# Side-chain swaps in a nanobody against Enhancer of rudimentary homolog

Target, Enhancer of rudimentary homolog: MSHTILLVQPTKRPEGRTYTDYESVNGCMEGVCKLYEEHWKRMNPNSPSITYNISQLCDFIDDVADLSCFVYQADTQTYQPYNKDWIKEKIDMLLC

Starting nanobody, numbered sequentially along the chain: QVQLQESGGGLVQAGGSLRLSCAASGRLSSNSYMGWFRQAPGTEREFVAAITVGEGWPYYADSVKGRFTISIDKAKNTVYLQMNSLKPEDTAVYYCAAIEDTGYKPEVIYWGQGTQVTVSS

Modelled complex:
């Protein structure tokens, strides 16, 4: 089991600070995409469907006040931290 | 290199409080985190709390939210974990961690030696 922890601070204000535990890296990356989709829906409340490209998602990630994930490493029994740049690359790989 | 020294662990009755400290030697960038993980025997090391070094923005695991408070003294390079309303399930070795974003992937994590916290019923 590769526990993946996601830390999110959407804005500089304390509201919305979250910790979330995922069962996998891919689950965590889907979670990041869902954060953007929720943001997109708030900005486009009358749209019947969600359409966006990787560039819009990456811009969203860059604008989040704080975003990191920590991936559990069973072979070393510790966590490996990853930043926004890694997260963007991983999501890009998943969407391609 | 960053070295971490924990203190403040011990034995406490359920419902009690402890305050852990972790002093860092060396410099951490404003993009770094300091925080706490814990590990009970036979389990995986689990996240407890973290705080951003630059802004002081805290994060908590669901199991400790509302009971534990993390804070940082940037002048002393020291992070604190105030643990209130302690439960026997909080019994573990508590490890300080520093997560440094050097601009290179992957990021670097440093661990302390750990301090034992034992909560008796």
């Amino acid at each position: 089991m590769s526990h993946t922890i996601l830390l999110v601070q959407p804005t500089k204000r304390p509201e919305g600070r979250t910790y979330t535990d995922y069962e996998s890296v891919n689950g965590c990356m889907e979670g990041v995409c869902k954060l953007y989709e929720e943001h997109w829906k708030r900005m486009n409340p009358n749209s019947p469907s969600i359409t966006y490209n990787i560039s819009q998602l990456c811009d969203f990630i860059d604008d989040v006040a704080d975003l990191s994930c920590f991936v559990y490493q069973a072979d070393t029994q510790t966590y490996q931290p990853y930043n926004k740049d890694w997260i963007k690359e991983k999501i890009d790989m998943l969407l391609c | 290199q960053v070295q971490l020294q924990e203190s403040g662990g011990g034995l406490v009755q359920a419902g009690g409080s402890l305050r852990l400290s972790c002093a860092a030697s060396g410099r951490l960038s404003s993009n770094s985190y300091m925080g706490w993980f814990r590990q009970a025997p036979g389990t995986e090391r689990e996240f407890v709390a973290a705080i951003t070094v630059g802004e002081g923005w805290p994060y908590y695991a669901d199991s400790v939210k509302g009971r534990f408070t993390i804070s940082i003294d940037k002048a002393k390079n020291t992070v604190y974990l105030q643990m209130n309303s302690l439960k026997p399930e909080d019994t573990a070795v508590y490890y300080c961690a520093a997560i440094e974003d050097t601009g290179y992937k992957p990021e670097v994590i440093y661990w302390g030696q750990g301090t034992q916290v034992t909560v008796s019923s």

Every structure and binding outcome here was computed, and none was measured.

## 1. Y33->H

The swap Y33->H, in the binder's CDR1, improved predicted target engagement over the starting sequence. Tyrosine had packed against and hydrogen-bonded to target D66 and S68. The smaller histidine kept only the bond to D66, and binder F47 lost its packing against target L7, so the contacts did not explain the gain. This design became the parent sequence, the best so far and the base for further swaps.

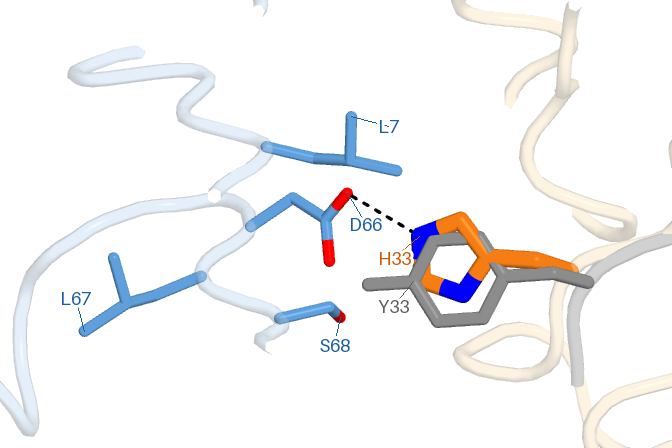
Y33->H beside target L7, D66 and S68, with the old side chain gray, the new one orange and target residues blue. Throughout, dashed lines are the polar contacts of just the one model drawn; the text counts only contacts that most of the models share.

## 2. Y59->S

In the Y59->S variant, predicted recognition of the target was far poorer than in the parent sequence. Binder Y59, in CDR2, had lain against target L7, V8, R17 and T18 while hydrogen-bonding to D66. With serine, the binder could not be placed reliably, probably because so short a side chain could neither cover that strand surface nor reach the aspartate. Y59 stayed.

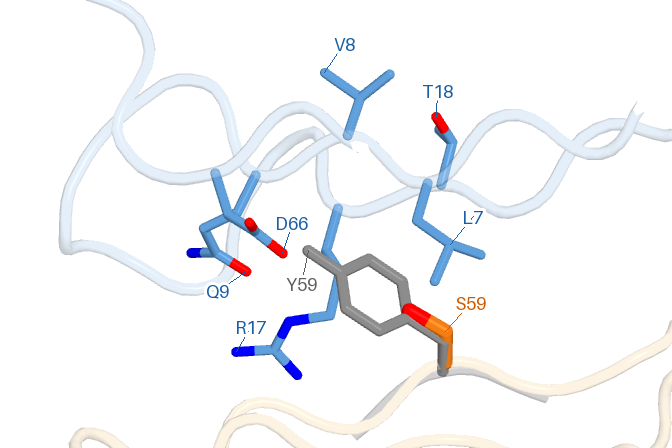
Y59->S, overlaid on the parent pose, with target L7, V8, R17, T18 and D66.

## 3. H33->W

Swapping in H33->W was predicted to leave a much weaker binder. Histidine had hydrogen-bonded to target D66, whereas tryptophan gave no dependable binding arrangement. Since histidine and tyrosine had both fitted here, the fused indole ring may have been too broad for the site. The swap was dropped.

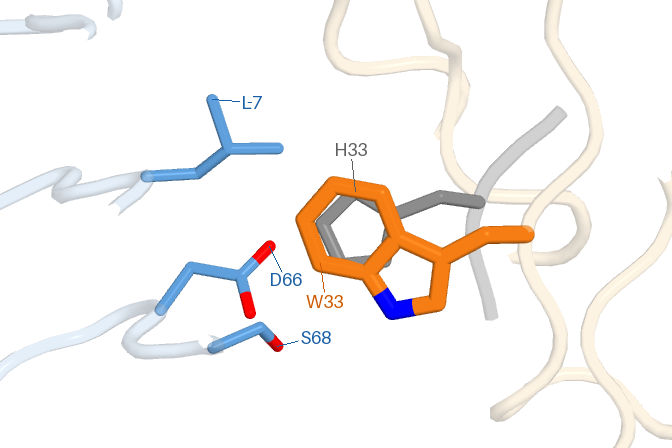
H33->W beside target L7, D66 and S68.

## 4. K105->E/I109->L

The binder with K105->E/I109->L, both in CDR3, fell far short of the parent sequence in the predictions. K105 had only grazed target N83. Glutamate packed against target D85 and W86 and bonded to the W86 backbone, but it also brought negative charge close to target D85 and E89. Binder position 109 rested on target P81 with either side chain, and binder P58 gained packing and a backbone hydrogen bond with target R17.

Charge repulsion plausibly outweighed the added contacts, although neither swap was tested alone. Both were discarded.

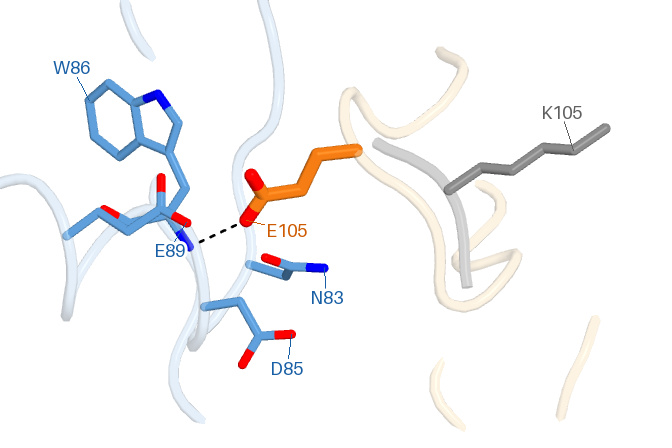
K105->E among target N83, D85, W86 and E89.

## 5. I99->R

The effect of I99->R was to reduce modelled target engagement. In CDR3, I99 had packed against target F70 and P81. Arginine kept that packing and added hydrogen bonds to target S68 and the Y82 backbone. Binder I109 also reached target F70, and binder P58 gained a backbone bond to target R17. The cost of confining a long, charged side chain against a nonpolar patch may have exceeded the value of these additions. The parent sequence kept I99.

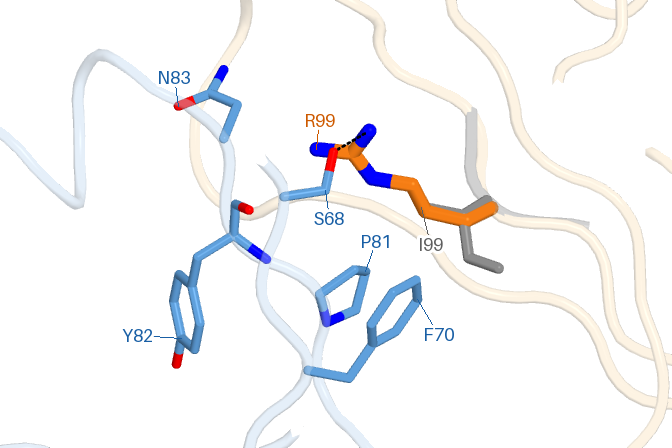
I99->R with target S68, F70, P81 and Y82.

## 6. Y59->R

In the Y59->R variant, computed recognition was much poorer than in the parent sequence. No convincing complex formed once the tyrosine's packing and its bond to target D66 were removed. Arginine could in principle pair with an aspartate, but it lacked the aromatic ring that had covered target L7 and V8, and target R17 may have repelled it. The swap was rejected.

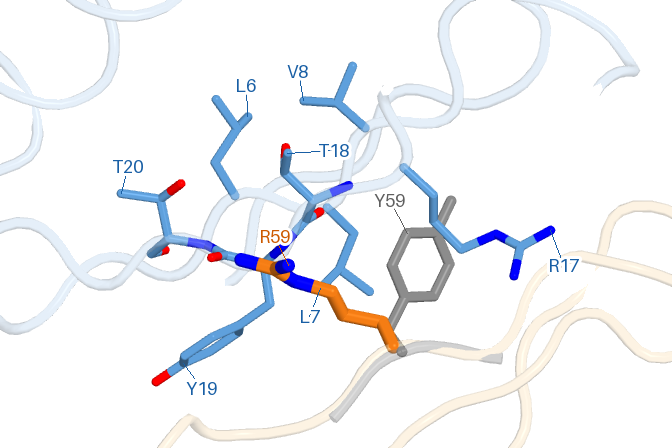
Y59->R, overlaid on the parent pose, with target L7, V8, R17, T18 and Y19.

## 7. P58->K

Introducing P58->K in CDR2 made the nanobody a far weaker predicted binder. Proline and lysine each only brushed target R17, so the contacts offered no explanation. Proline restricts the backbone and may have held its binder neighbors W57 and Y59 in position, while lysine also placed a positive charge near the arginine. P58 was retained.

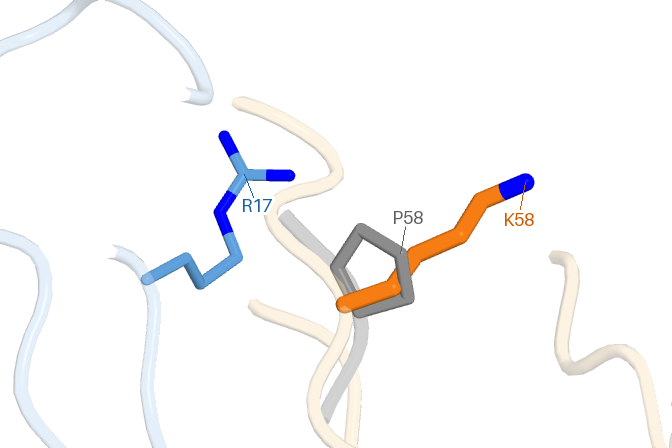
P58->K next to target R17.

## 8. A50->P

The binder with A50->P was predicted to underperform the parent sequence by a wide margin. A50, in CDR2, had made only glancing contact with target L7, yet the proline variant found no reliable place on the target. Proline lacks a backbone NH and often disrupts strands, so it may have distorted the base of the loop. Alanine stayed.

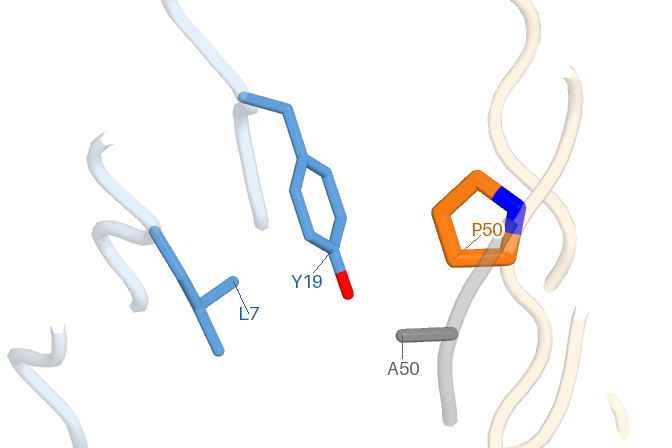
A50->P near target L7 and Y19.

## 9. P58->H

P58->H sharply reduced predicted engagement relative to the parent sequence. Proline had hardly met target R17, but with histidine the whole binding arrangement became uncertain. The poor showing of both lysine and the mostly neutral histidine suggested that loop shape mattered more here than charge. The swap was not kept.

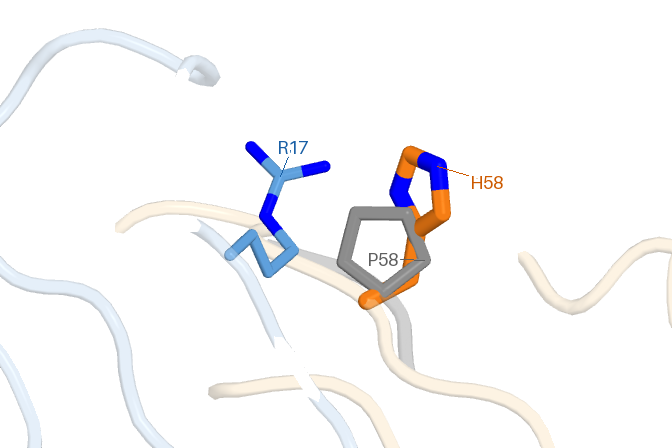
P58->H, overlaid on the parent pose, beside target R17.

## 10. Y59->L/I99->S

In the Y59->L/I99->S variant, modelled recognition was poorer than in the parent sequence. Leucine still packed against target L7, R17 and T18 and added Y19, but lost V8 and the hydrogen bond to D66. Serine kept target P81 and gave up F70. Elsewhere, binder W57 and P58 gained backbone bonds to target R17, binder D101 bonded to target N83, and W57 no longer packed against target D66.

A hydrophobic side chain at position 59 apparently preserved a defined complex where serine and arginine had not. The decline could not be assigned to either swap, and neither was carried forward.

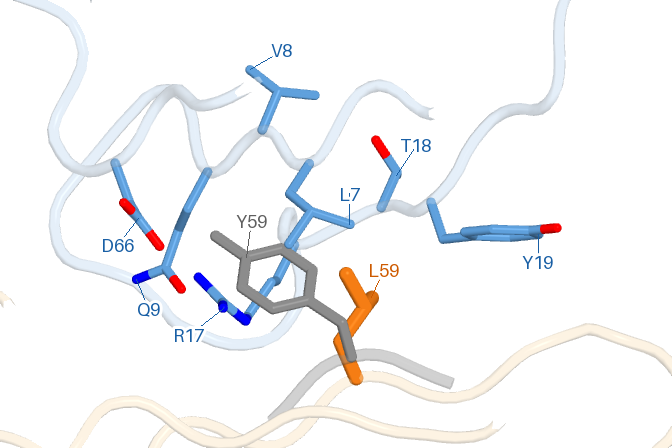
Y59->L with target L7, V8, R17, T18, Y19 and D66.

## 11. P106->G

Swapping in P106->G was predicted to leave an about equally good binder. Neither residue made lasting contact with the target from this CDR3 position. Binder E44 gained a hydrogen bond to target H3, and binder Y104 and E107 gained packing against target D85 and Y82, respectively, with no clear benefit. Unlike P58, this proline seemed dispensable, but the parent sequence remained unchanged.

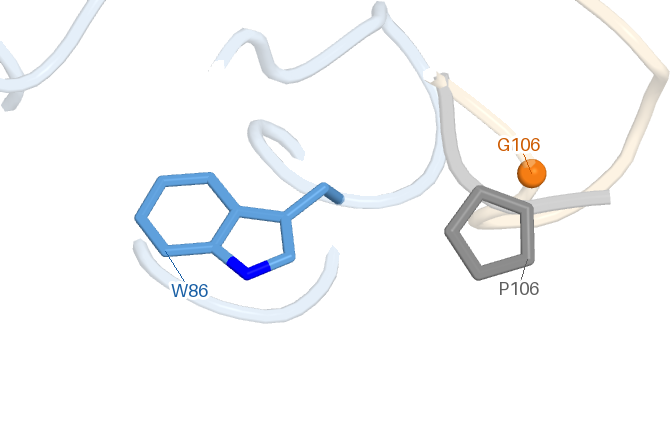
P106->G near target W86.

## 12. Y59->N

The binder with Y59->N trailed the parent sequence badly in predicted binding and had no well-defined position on the target. Asparagine can form hydrogen bonds, but it was probably too short and polar to replace a ring that had spanned target L7, V8, R17 and T18 while reaching toward D66. Y59 was kept again.

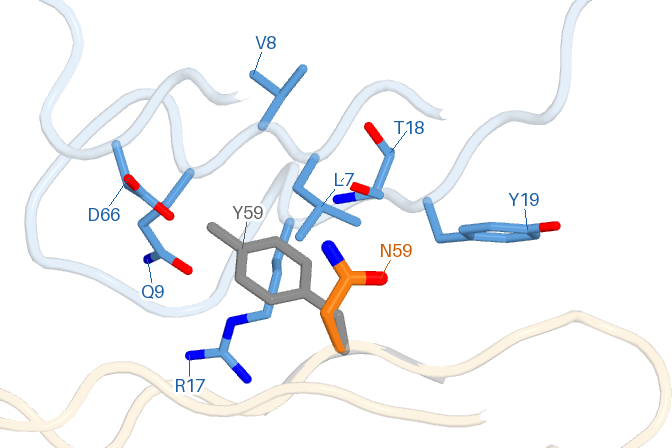
Y59->N, overlaid on the parent pose, with target L7, V8, R17, T18 and D66.

## 13. H33->W/T52->N

The effect of H33->W/T52->N on computed engagement was a large reduction. Binder H33 had hydrogen-bonded to target D66, which T52 in CDR2 had only skimmed, and the variant yielded no trustworthy complex. Tryptophan alone had already done similar damage, so asparagine provided no rescue, and its own effect remained unknown. Both swaps were dropped.

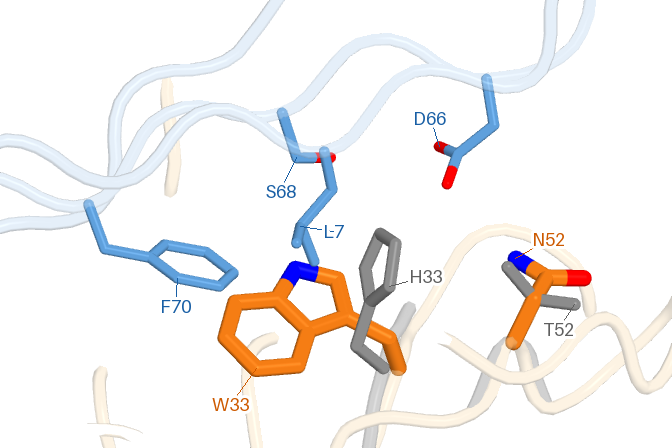
H33->W/T52->N, overlaid on the parent pose, with target L7, D66, S68 and F70.

## 14. I99->T

In the I99->T variant, predicted recognition improved over the parent sequence. Threonine packed against target F70 and P81, as isoleucine had. Further along CDR3, D101 gained a hydrogen bond to target N83, while K105 and P106 settled against target W86 and Q80, respectively.

Threonine shares isoleucine's branching near the backbone but is smaller, which may have let the loop seat better. It also retained the F70 contact that serine had lost, without arginine's charge. This design became the parent sequence.

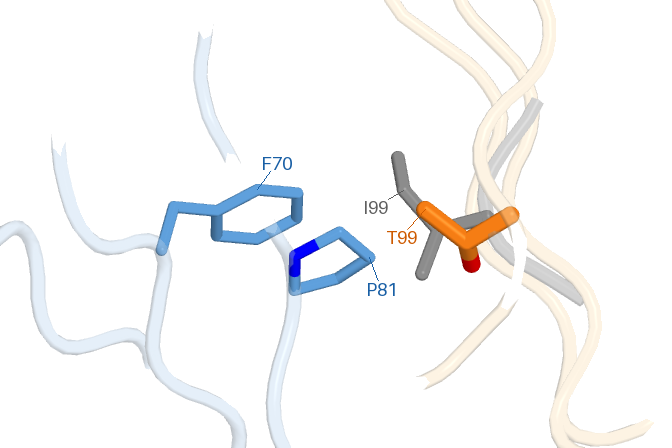
I99->T against target F70 and P81.

## 15. H33->Y/E107->V

Swapping in H33->Y/E107->V gave a stronger predicted binder than the parent sequence. Where histidine had only bonded to target D66, the restored tyrosine bonded to D66 and S68 and packed against L7, D66, S68 and F70. In CDR3, valine kept glutamate's backbone bond to target Q80 and its packing against P81 and N83, but lost the backbone bond with P81 and the contact with Y82. Binder P106 came away from target Q80 and Y82.

Tyrosine's broader contacts may have helped, as may the removal of a charge from a packed position. Histidine had been favored in the first design, however, so either the preference at position 33 depended on CDR3 or valine made up the difference. Both swaps entered the parent sequence, their separate contributions unresolved.

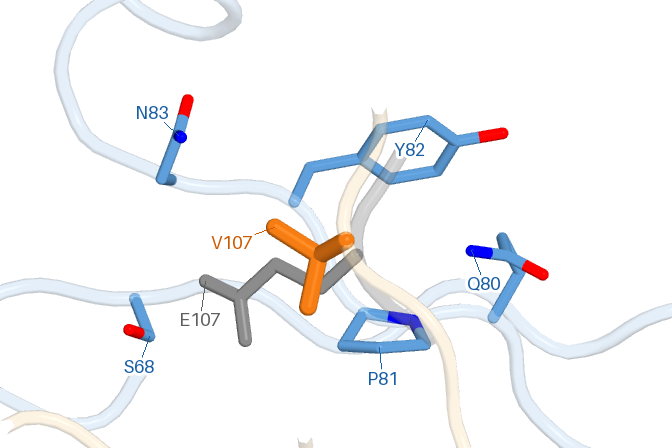
E107->V with target Q80, P81, Y82 and N83.

## 16. Y33->D

The binder with Y33->D greatly underperformed the parent sequence in the predictions. It docked differently, exchanging tyrosine's contacts with target L7, D66, S68 and F70 for a salt bridge to target R17 and packing and hydrogen bonding with Y19. Loss of the ring and repulsion from target D66 probably disfavored the original arrangement, and the new salt bridge did not compensate. Y33 stayed.

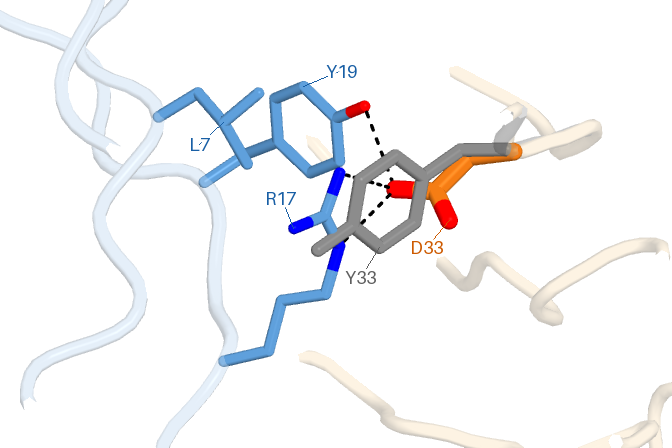
Y33->D, with the parent binder overlaid on the new pose, near target L7, R17 and Y19.

## What the predictions favored

The best sequence overall came from design 15: QVQLQESGGGLVQAGGSLRLSCAASGRLSSNSYMGWFRQAPGTEREFVAAITVGEGWPYYADSVKGRFTISIDKAKNTVYLQMNSLKPEDTAVYYCAATEDTGYKPVVIYWGQGTQVTVSS

It differed from the start only by I99->T/E107->V, yet its predicted binding was far better, and its interface was modelled with confidence.

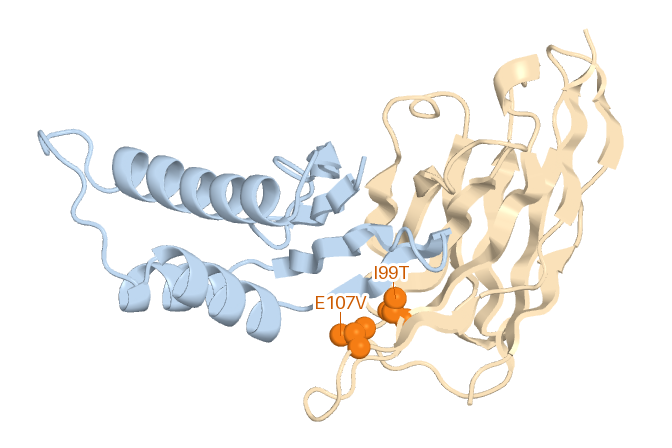
The final complex, with the target pale blue, the binder pale orange and the side chains changed by I99->T/E107->V as orange spheres.

The predictions favored binder rings capable of hydrogen bonding around target L7 and D66: tyrosine at position 59, and tyrosine or histidine at 33. Against target F70 and P81 they preferred compact, branched threonine at 99. Binder position 107 bonded through the backbone to target Q80 and did well as valine alongside Y33. Binder F37, E44, F47, W57, A61, D101 and W111 also carried the interface but were never varied, and I109 was never varied alone.

Binder A50 and P58 were best left in place despite their slight contacts, probably for structural reasons. The changes to avoid were small polar or positively charged residues at 59, tryptophan or aspartate at 33, arginine at 99 and, less certainly, negative charge at 105 beside target D85 and E89.